Biochemist: The target is a putative quinol monooxygenase from an unclassified Rhizobium.

Target sequence: MLMVTGTVRLMDGDATAFAADLDSLASAARGRPGNLFFSAEVHDGDVAGFCVVELWRDQPSLSGHLAARDTADFIKRWGEKMIADIRKYDVVNERMLIDRQD

Starting nanobody, numbered sequentially along the chain: QVQLQESGGGLVQPGGSLRLSCAASGSIFGANIMGWYRQAPGKQRELVAAIRRDGHRYYADSVKGRFTISRDNAKNTVYLQMNSLKPEDTAVYYCTAQNFPRFLNYWGQGTQVTVSS

Folding the sequences together gives this model.
Amino acid sequence: MLMVTGTVRLMDGDATAFAADLDSLASAARGRPGNLFFSAEVHDGDVAGFCVVELWRDQPSLSGHLAARDTADFIKRWGEKMIADIRKYDVVNERMLIDRQD
Amino acid sequence: QVQLQESGGGLVQPGGSLRLSCAASGSIFGANIMGWYRQAPGKQRELVAAIRRDGHRYYADSVKGRFTISRDNAKNTVYLQMNSLKPEDTAVYYCTAQNFPRFLNYWGQGTQVTVSS
Repeated sequence: MLMVTGTVRLMDGDATAFAADLDSLASAARGRPGNLFFSAEVHDGDVAGFCVVELWRDQPSLSGHLAARDTADFIKRWGEKMIADIRKYDVVNERMLIDRQD
Repeated sequence: QVQLQESGGGLVQPGGSLRLSCAASGSIFGANIMGWYRQAPGKQRELVAAIRRDGHRYYADSVKGRFTISRDNAKNTVYLQMNSLKPEDTAVYYCTAQNFPRFLNYWGQGTQVTVSS
């Protein structure tokens, strides 16, 4: 299971259009094979900055999302204008938030 | 492989100045965006400043008026001039470079900046 998380910020351009396109991409990603969670929310009270959290079943599922036409179209439109710090993590041992004292 | 080499970190007194440099080598010639993040102990990594290949700049509010980002596109190098340094500016500073169209992010190893009496 892979966690993808980090921040993205639009340096220049229409922040409202950026937010709308990112929301559309998030909605499409939630319907993709192997997506377990996808959230993109305003970060630091600025409509141009977003925190992203994603969970994917496996690398092929994530790679399918990264190769998708809508992802490519988003990157083509915004990629020259946005700076990102987004990282991928292997995650294991999913369990309830509160551990039992055994 | 692509490598980013930061330099210019160190210890400085409050009100002092430092100039950070980051040279990119390998396949990231003509990086579309270069920039600086920083991370202080116990804090999340934050974007400090960024500059596009065409010269458009971004600054975090905490550094506006004190820090200046610039780049030399021929050398694939980014600079951060840090003036009027404060103890709050103490962090590891990371250089980043982003290539279009593949949207590949590259990171330096970081350089320590310490602002202390």

Structural biologist: All structures and binding outcomes here are computed, not measured.

Biochemist: Suppose Q98K goes into the binder. What happens to binding?

Structural biologist: It probably weakens sharply. Gln98 in CDR3 hydrogen-bonds to the backbone of target Met82 and Ala84. Lysine reaches Gly79 and Met82 but loses Ala84, perhaps because it can only donate hydrogen bonds, while an amide also accepts them.

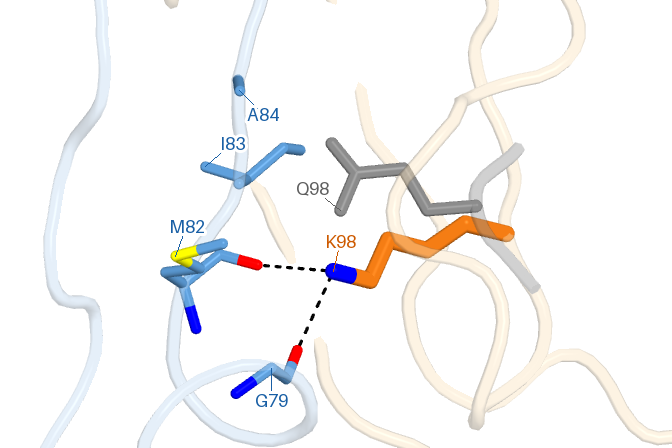
Q98K near target Gly79, Met82 and Ala84, with the old side chain gray, the new orange and target residues blue. Dashes in these pictures mark polar contacts in a single prediction; the description keeps to bonds found in a majority of the models.

Biochemist: Does I51F/R52H/Y58S make the binder less sticky?

Structural biologist: Yes, far less, by prediction. In CDR2, Ile51 only grazes target Met11, but Arg52 forms a salt bridge with target Asp12, and Tyr58 hydrogen-bonds to target Arg9. The variant has no reliable placement, so blame cannot be assigned.

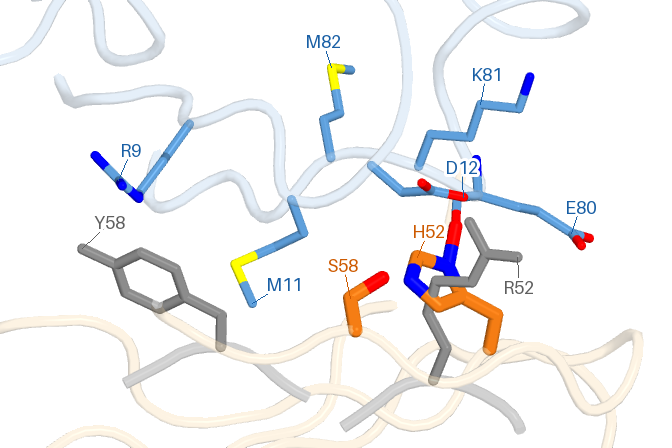
R52H and Y58S near target Arg9, Met11 and Asp12.

Biochemist: Predict the consequence of N32K/I51V/F100A for engagement.

Structural biologist: Probably little change. In CDR1, Lys32 trades a hydrogen bond to target Glu80's backbone for a salt bridge with its side chain. Ala100 loses the ring's contacts with target Ile75 and Lys76, while Val51 stays peripheral. Gains and losses may cancel.

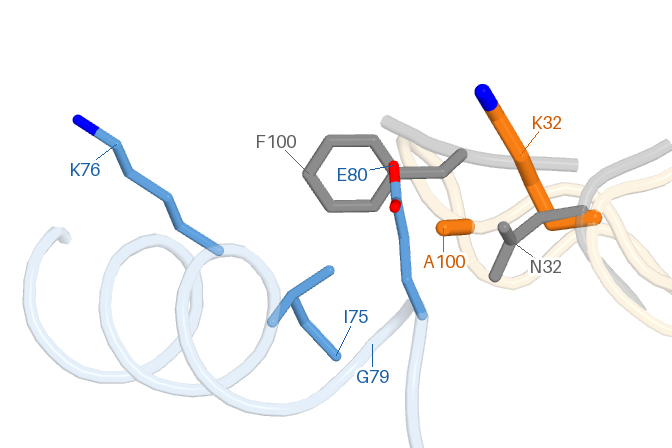
F100A and N32K near target Ile75, Lys76 and Glu80.

Biochemist: Does F103V compromise binding?

Structural biologist: No, it is predicted to match the working design, still the starting sequence. Valine keeps target Ile75 but loses Met82 and Ala84, suggesting this CDR3 ring is dispensable.

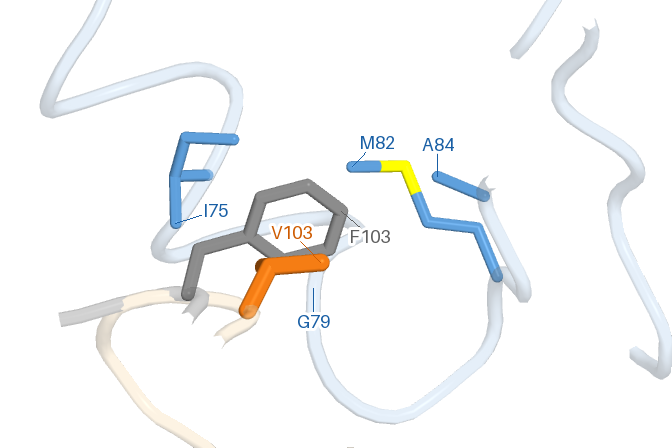
F103V near target Ile75, Met82 and Ala84.

Biochemist: Does binding survive R52E/Y58N/F103L intact?

Structural biologist: No, predicted binding drops steeply, with no dependable pose. Glu52 would put a negative charge beside target Asp12, and Asn58 removes the ring against target Arg9 and Met11. Since position 103 tolerates valine, I suspect the CDR2 edits.

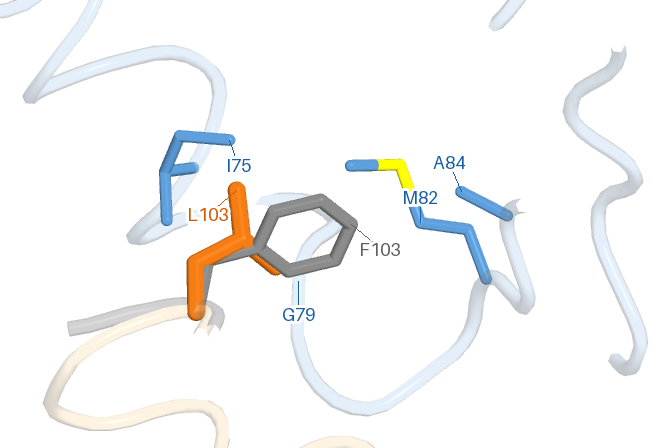
F103L near target Ile75, Met82 and Ala84, overlaid on the earlier pose.

Biochemist: Is the Q98Y variant a stronger binder?

Structural biologist: No, it is modelled as much weaker. Tyrosine only brushes target Gly79 and Met82, and glutamine's backbone hydrogen bonds vanish. As with lysine, the link to target Ala84 is a casualty.

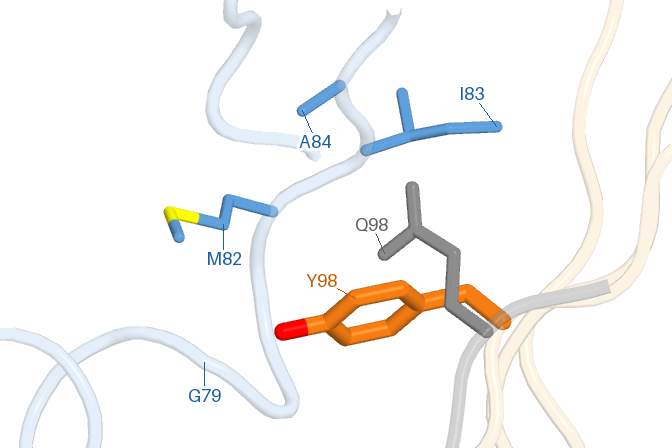
Q98Y near target Gly79, Met82 and Ala84.

Biochemist: What would N32D/I51P/H56I do to binding?

Structural biologist: Probably very little. Asp32 lets go of target Glu80, while positions 51 and 56 have little contact before or after. Binder Gln98 loses its bond to target Met82 but keeps Ala84, hinting that the latter matters more.

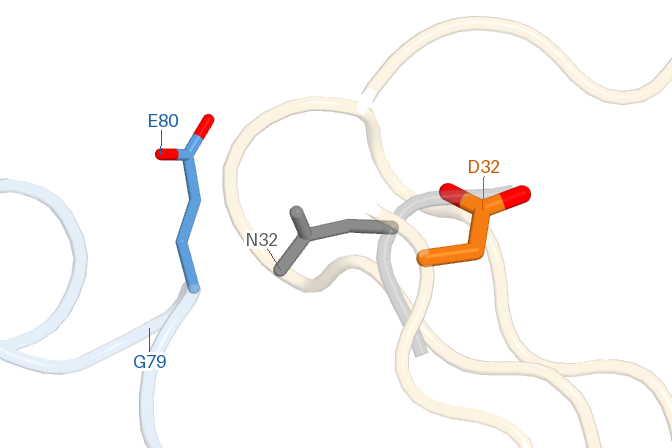
N32D near target Gly79 and Glu80.

Biochemist: With I51P/Y58E/N105G, does the binder become less sticky?

Structural biologist: Yes, the predicted loss is large, and no convincing pose emerges. The edits remove Tyr58's ring and Asn105's hydrogen bond to target Ala84's backbone. Pro51 is tolerated in the previous step, so those removals look likelier causes.

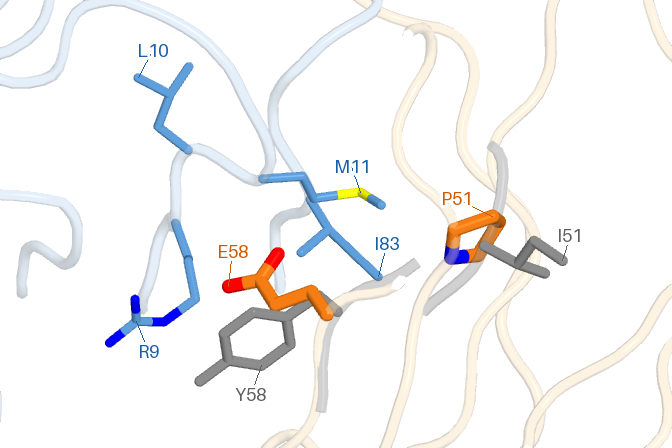
Y58E and I51P near target Arg9 and Met11, overlaid on the earlier pose.

Biochemist: How do you expect I33V to affect engagement?

Structural biologist: It probably strengthens it. This CDR1 residue keeps target Met11 and Ile83 but releases Met82. Binder Phe100 now rests against Met82 and Ile83, and His56 hydrogen-bonds to Met11's backbone. The smaller side chain may let neighbouring loops settle. This becomes the working design.

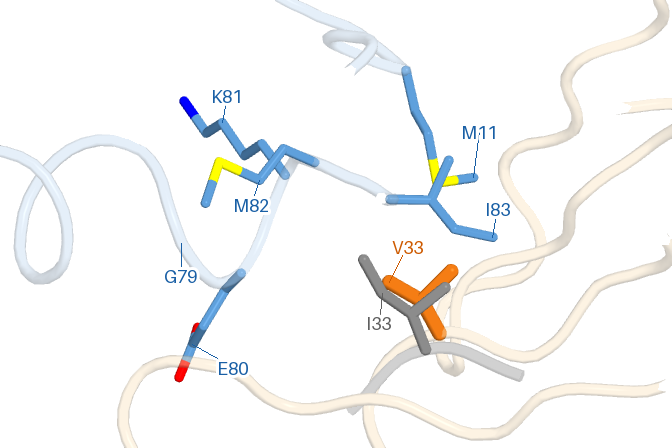
I33V near target Met11, Met82 and Ile83.

Biochemist: Does N32H compromise binding relative to that?

Structural biologist: No, the prediction is about level. Histidine leans against target Glu80 instead of hydrogen-bonding to its backbone, so that bond seems expendable. Asn32 stays.

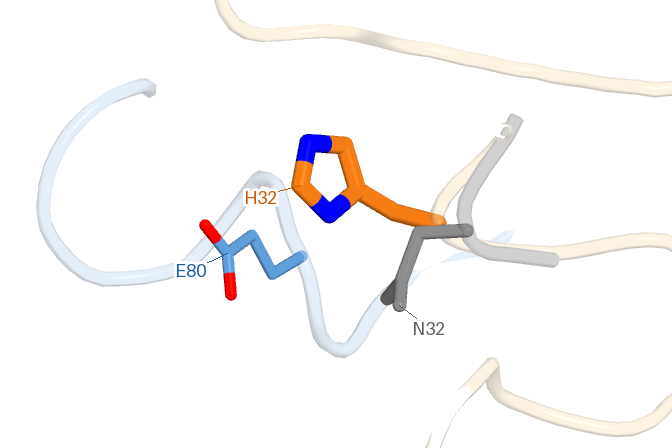
N32H beside target Glu80.

Biochemist: Does binding come through V33F/H56N/Q98Y intact?

Structural biologist: No, it is predicted to weaken greatly. Phe33 adds contact with target Lys81 and Met82, but Asn56 disengages from Met11 and Asp12, and Tyr98 loses the Ala84 hydrogen bond. The pose shifts, pulling binder Tyr37 off target Ile83 and Asp85. Q98Y's earlier showing could explain much of this.

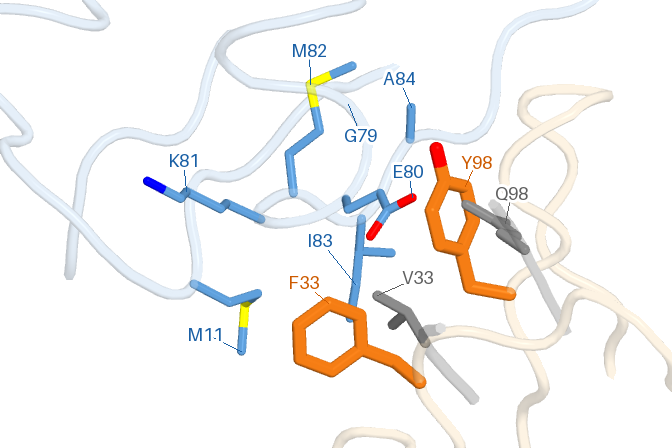
V33F and Q98Y near target Met11, Met82, Ile83 and Ala84.

Biochemist: Is V33N/H56K/Y58L a stronger binder than the working design?

Structural biologist: Yes, stronger, by prediction. Asn33 keeps target Met11 and adds hydrogen bonds to the backbone of Glu80 and Met82. Lys56 exchanges a backbone bond to Met11 for a salt bridge with target Asp12. Leu58 gives up target Arg9 for hydrophobic contact with Met11 and Val47. Each looks chemically well matched, though their contributions cannot be separated. All are carried forward.

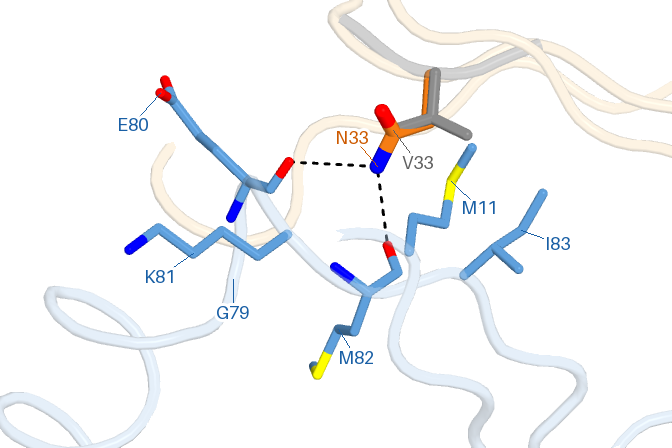
V33N near target Met11, Glu80 and Met82.

Biochemist: Suppose N33K/Y59V/Q98W is introduced. What then?

Structural biologist: Binding probably weakens. Lys33 hydrogen-bonds to target Gly79 and Met82 rather than Glu80 and Met82, Trp98 keeps the Ala84 bond, and Val59 loses a faint touch on Val47. Binder Tyr37 and Ala50 lose contact with target Ile83 and Met11, respectively, so the added bulk may disturb the fit.

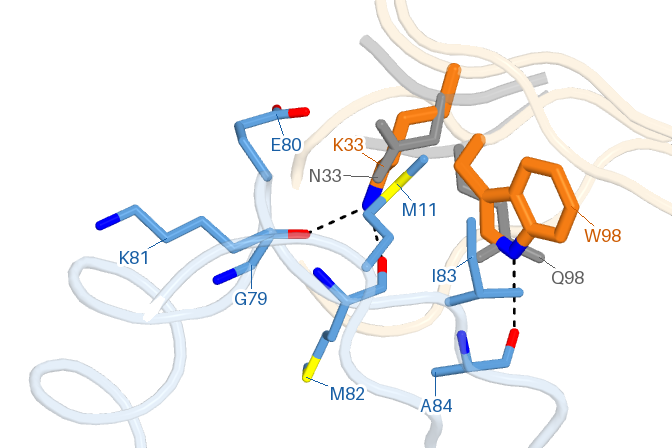
N33K and Q98W near target Gly79, Met82 and Ala84.

Biochemist: Is the G35D/R52Y/N99L variant less sticky?

Structural biologist: Yes, much less in the model, with no trustworthy placement. Tyr52 cannot form arginine's salt bridge with target Asp12, and Asp35 would put a charge near hydrophobic target Ile83. Either could hurt; Asn99 only skims target Glu80 to begin with.

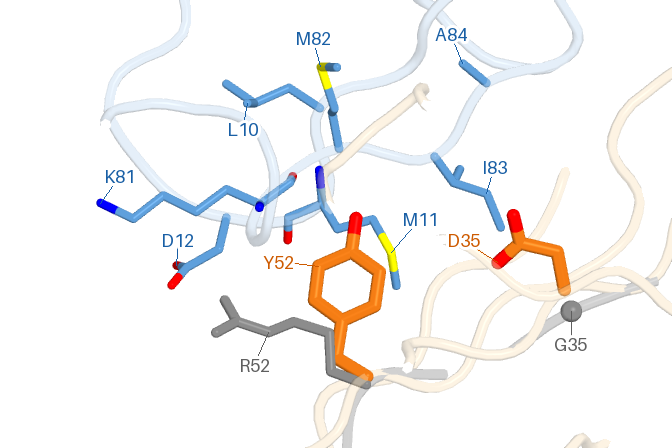
R52Y and G35D near target Asp12 and Ile83, overlaid on the earlier pose.

Biochemist: Predict the effect of N32D/N33Y/K56H on engagement.

Structural biologist: Probably far weaker engagement. Asp32 leaves target Glu80, Tyr33 bonds to the backbone of Glu80 and Lys81 rather than Glu80 and Met82, and His56 loses the Asp12 salt bridge. Asp32 and His56 are each tolerated earlier, which casts suspicion on the bulky tyrosine.

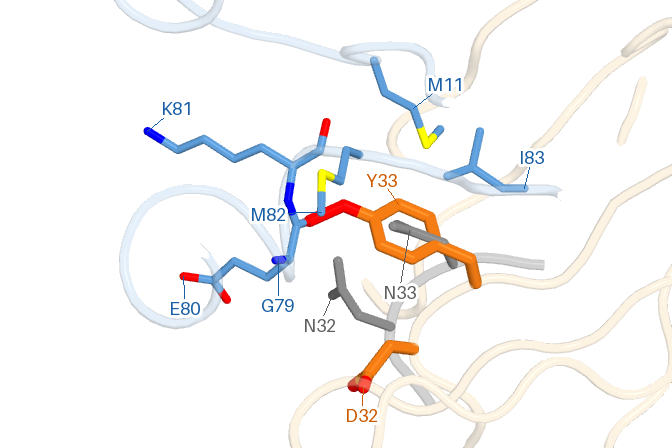
N33Y and N32D near target Glu80, Lys81 and Met82.

Biochemist: Does F100W compromise binding?

Structural biologist: No, predicted binding holds level. Tryptophan keeps target Met82 and Ala84 and adds Gly79, while binder Leu58 moves from target Val47 to Arg9. With no net gain, Phe100 stays.

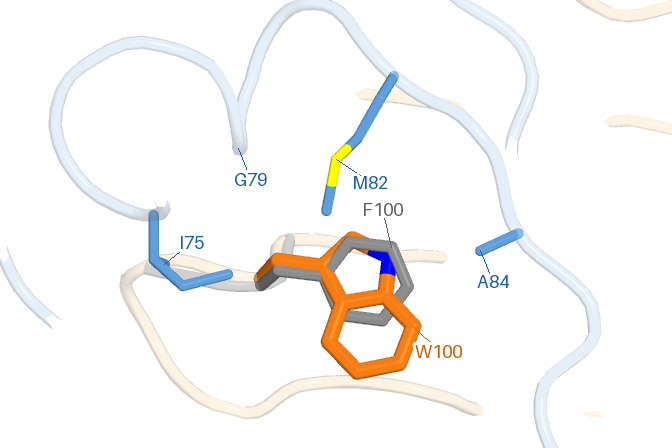
F100W near target Gly79, Met82 and Ala84.

Biochemist: Does binding survive A50V/Q98M/F100V?

Structural biologist: No, it is expected to fall sharply. Val50 still touches target Met11 and Ile83, and Val100 keeps Met82 and Ala84. But Met98 loses the Ala84 hydrogen bond, a plausible cause, and binder Asn33 slips off target Met11 and Glu80.

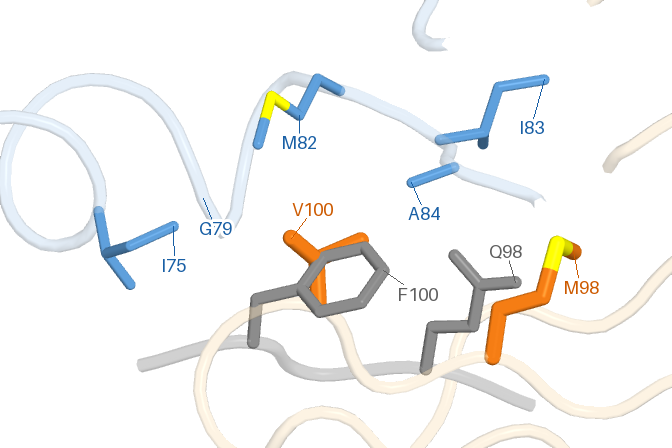
F100V and Q98M near target Met82, Ile83 and Ala84.

Biochemist: Is the F100Y variant a stronger binder?

Structural biologist: No, it is predicted to be equivalent. Like tryptophan, tyrosine keeps target Met82 and Ala84 and adds Gly79, with no apparent benefit from its hydroxyl.

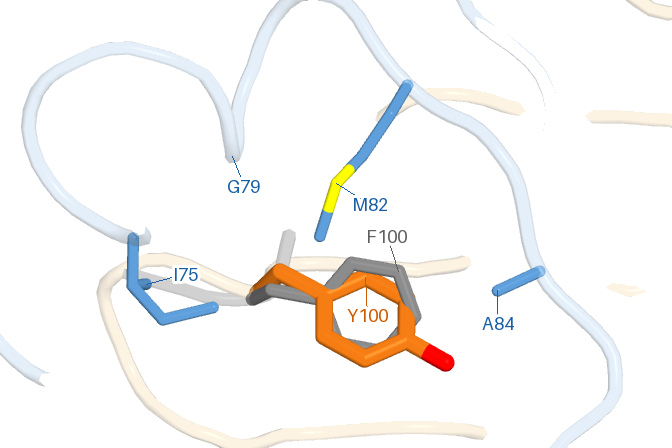
F100Y near target Gly79, Met82 and Ala84.

Biochemist: Which design comes out best, and what does this target want?

Structural biologist: The best predicted binder carries I33N/H56K/Y58L relative to the start, and its interface is modelled with confidence.

Final sequence: QVQLQESGGGLVQPGGSLRLSCAASGSIFGANNMGWYRQAPGKQRELVAAIRRDGKRLYADSVKGRFTISRDNAKNTVYLQMNSLKPEDTAVYYCTAQNFPRFLNYWGQGTQVTVSS

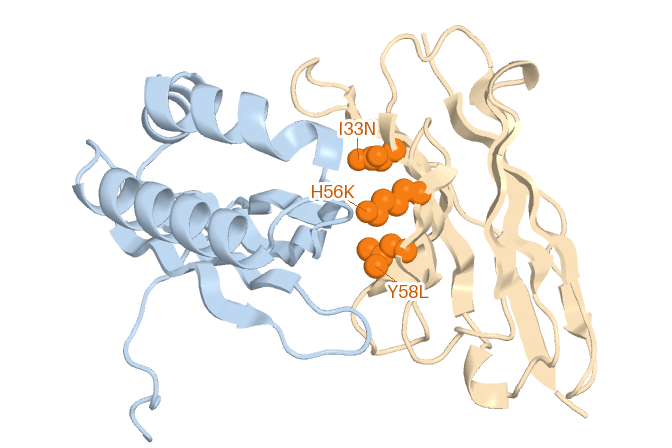
The final complex, with the target pale blue, the binder pale orange and changed side chains as orange spheres.

Structural biologist: The predictions favor compact amides facing the target's exposed backbone: Gln98 for Ala84, and Asn33 for Glu80 and Met82. They favor positive Arg52 and Lys56 beside target Asp12, and a hydrophobic residue such as Leu58 against target Met11 and Val47. Binder Tyr37, Leu47 and Ala50 cover target Ile83, while positions 32, 100 and 103 appear more forgiving.

They argue most clearly against replacing Gln98. They also disfavor bulk at 33, losing Arg52, and small polar or acidic residues at 58, though those warnings rest on combined edits.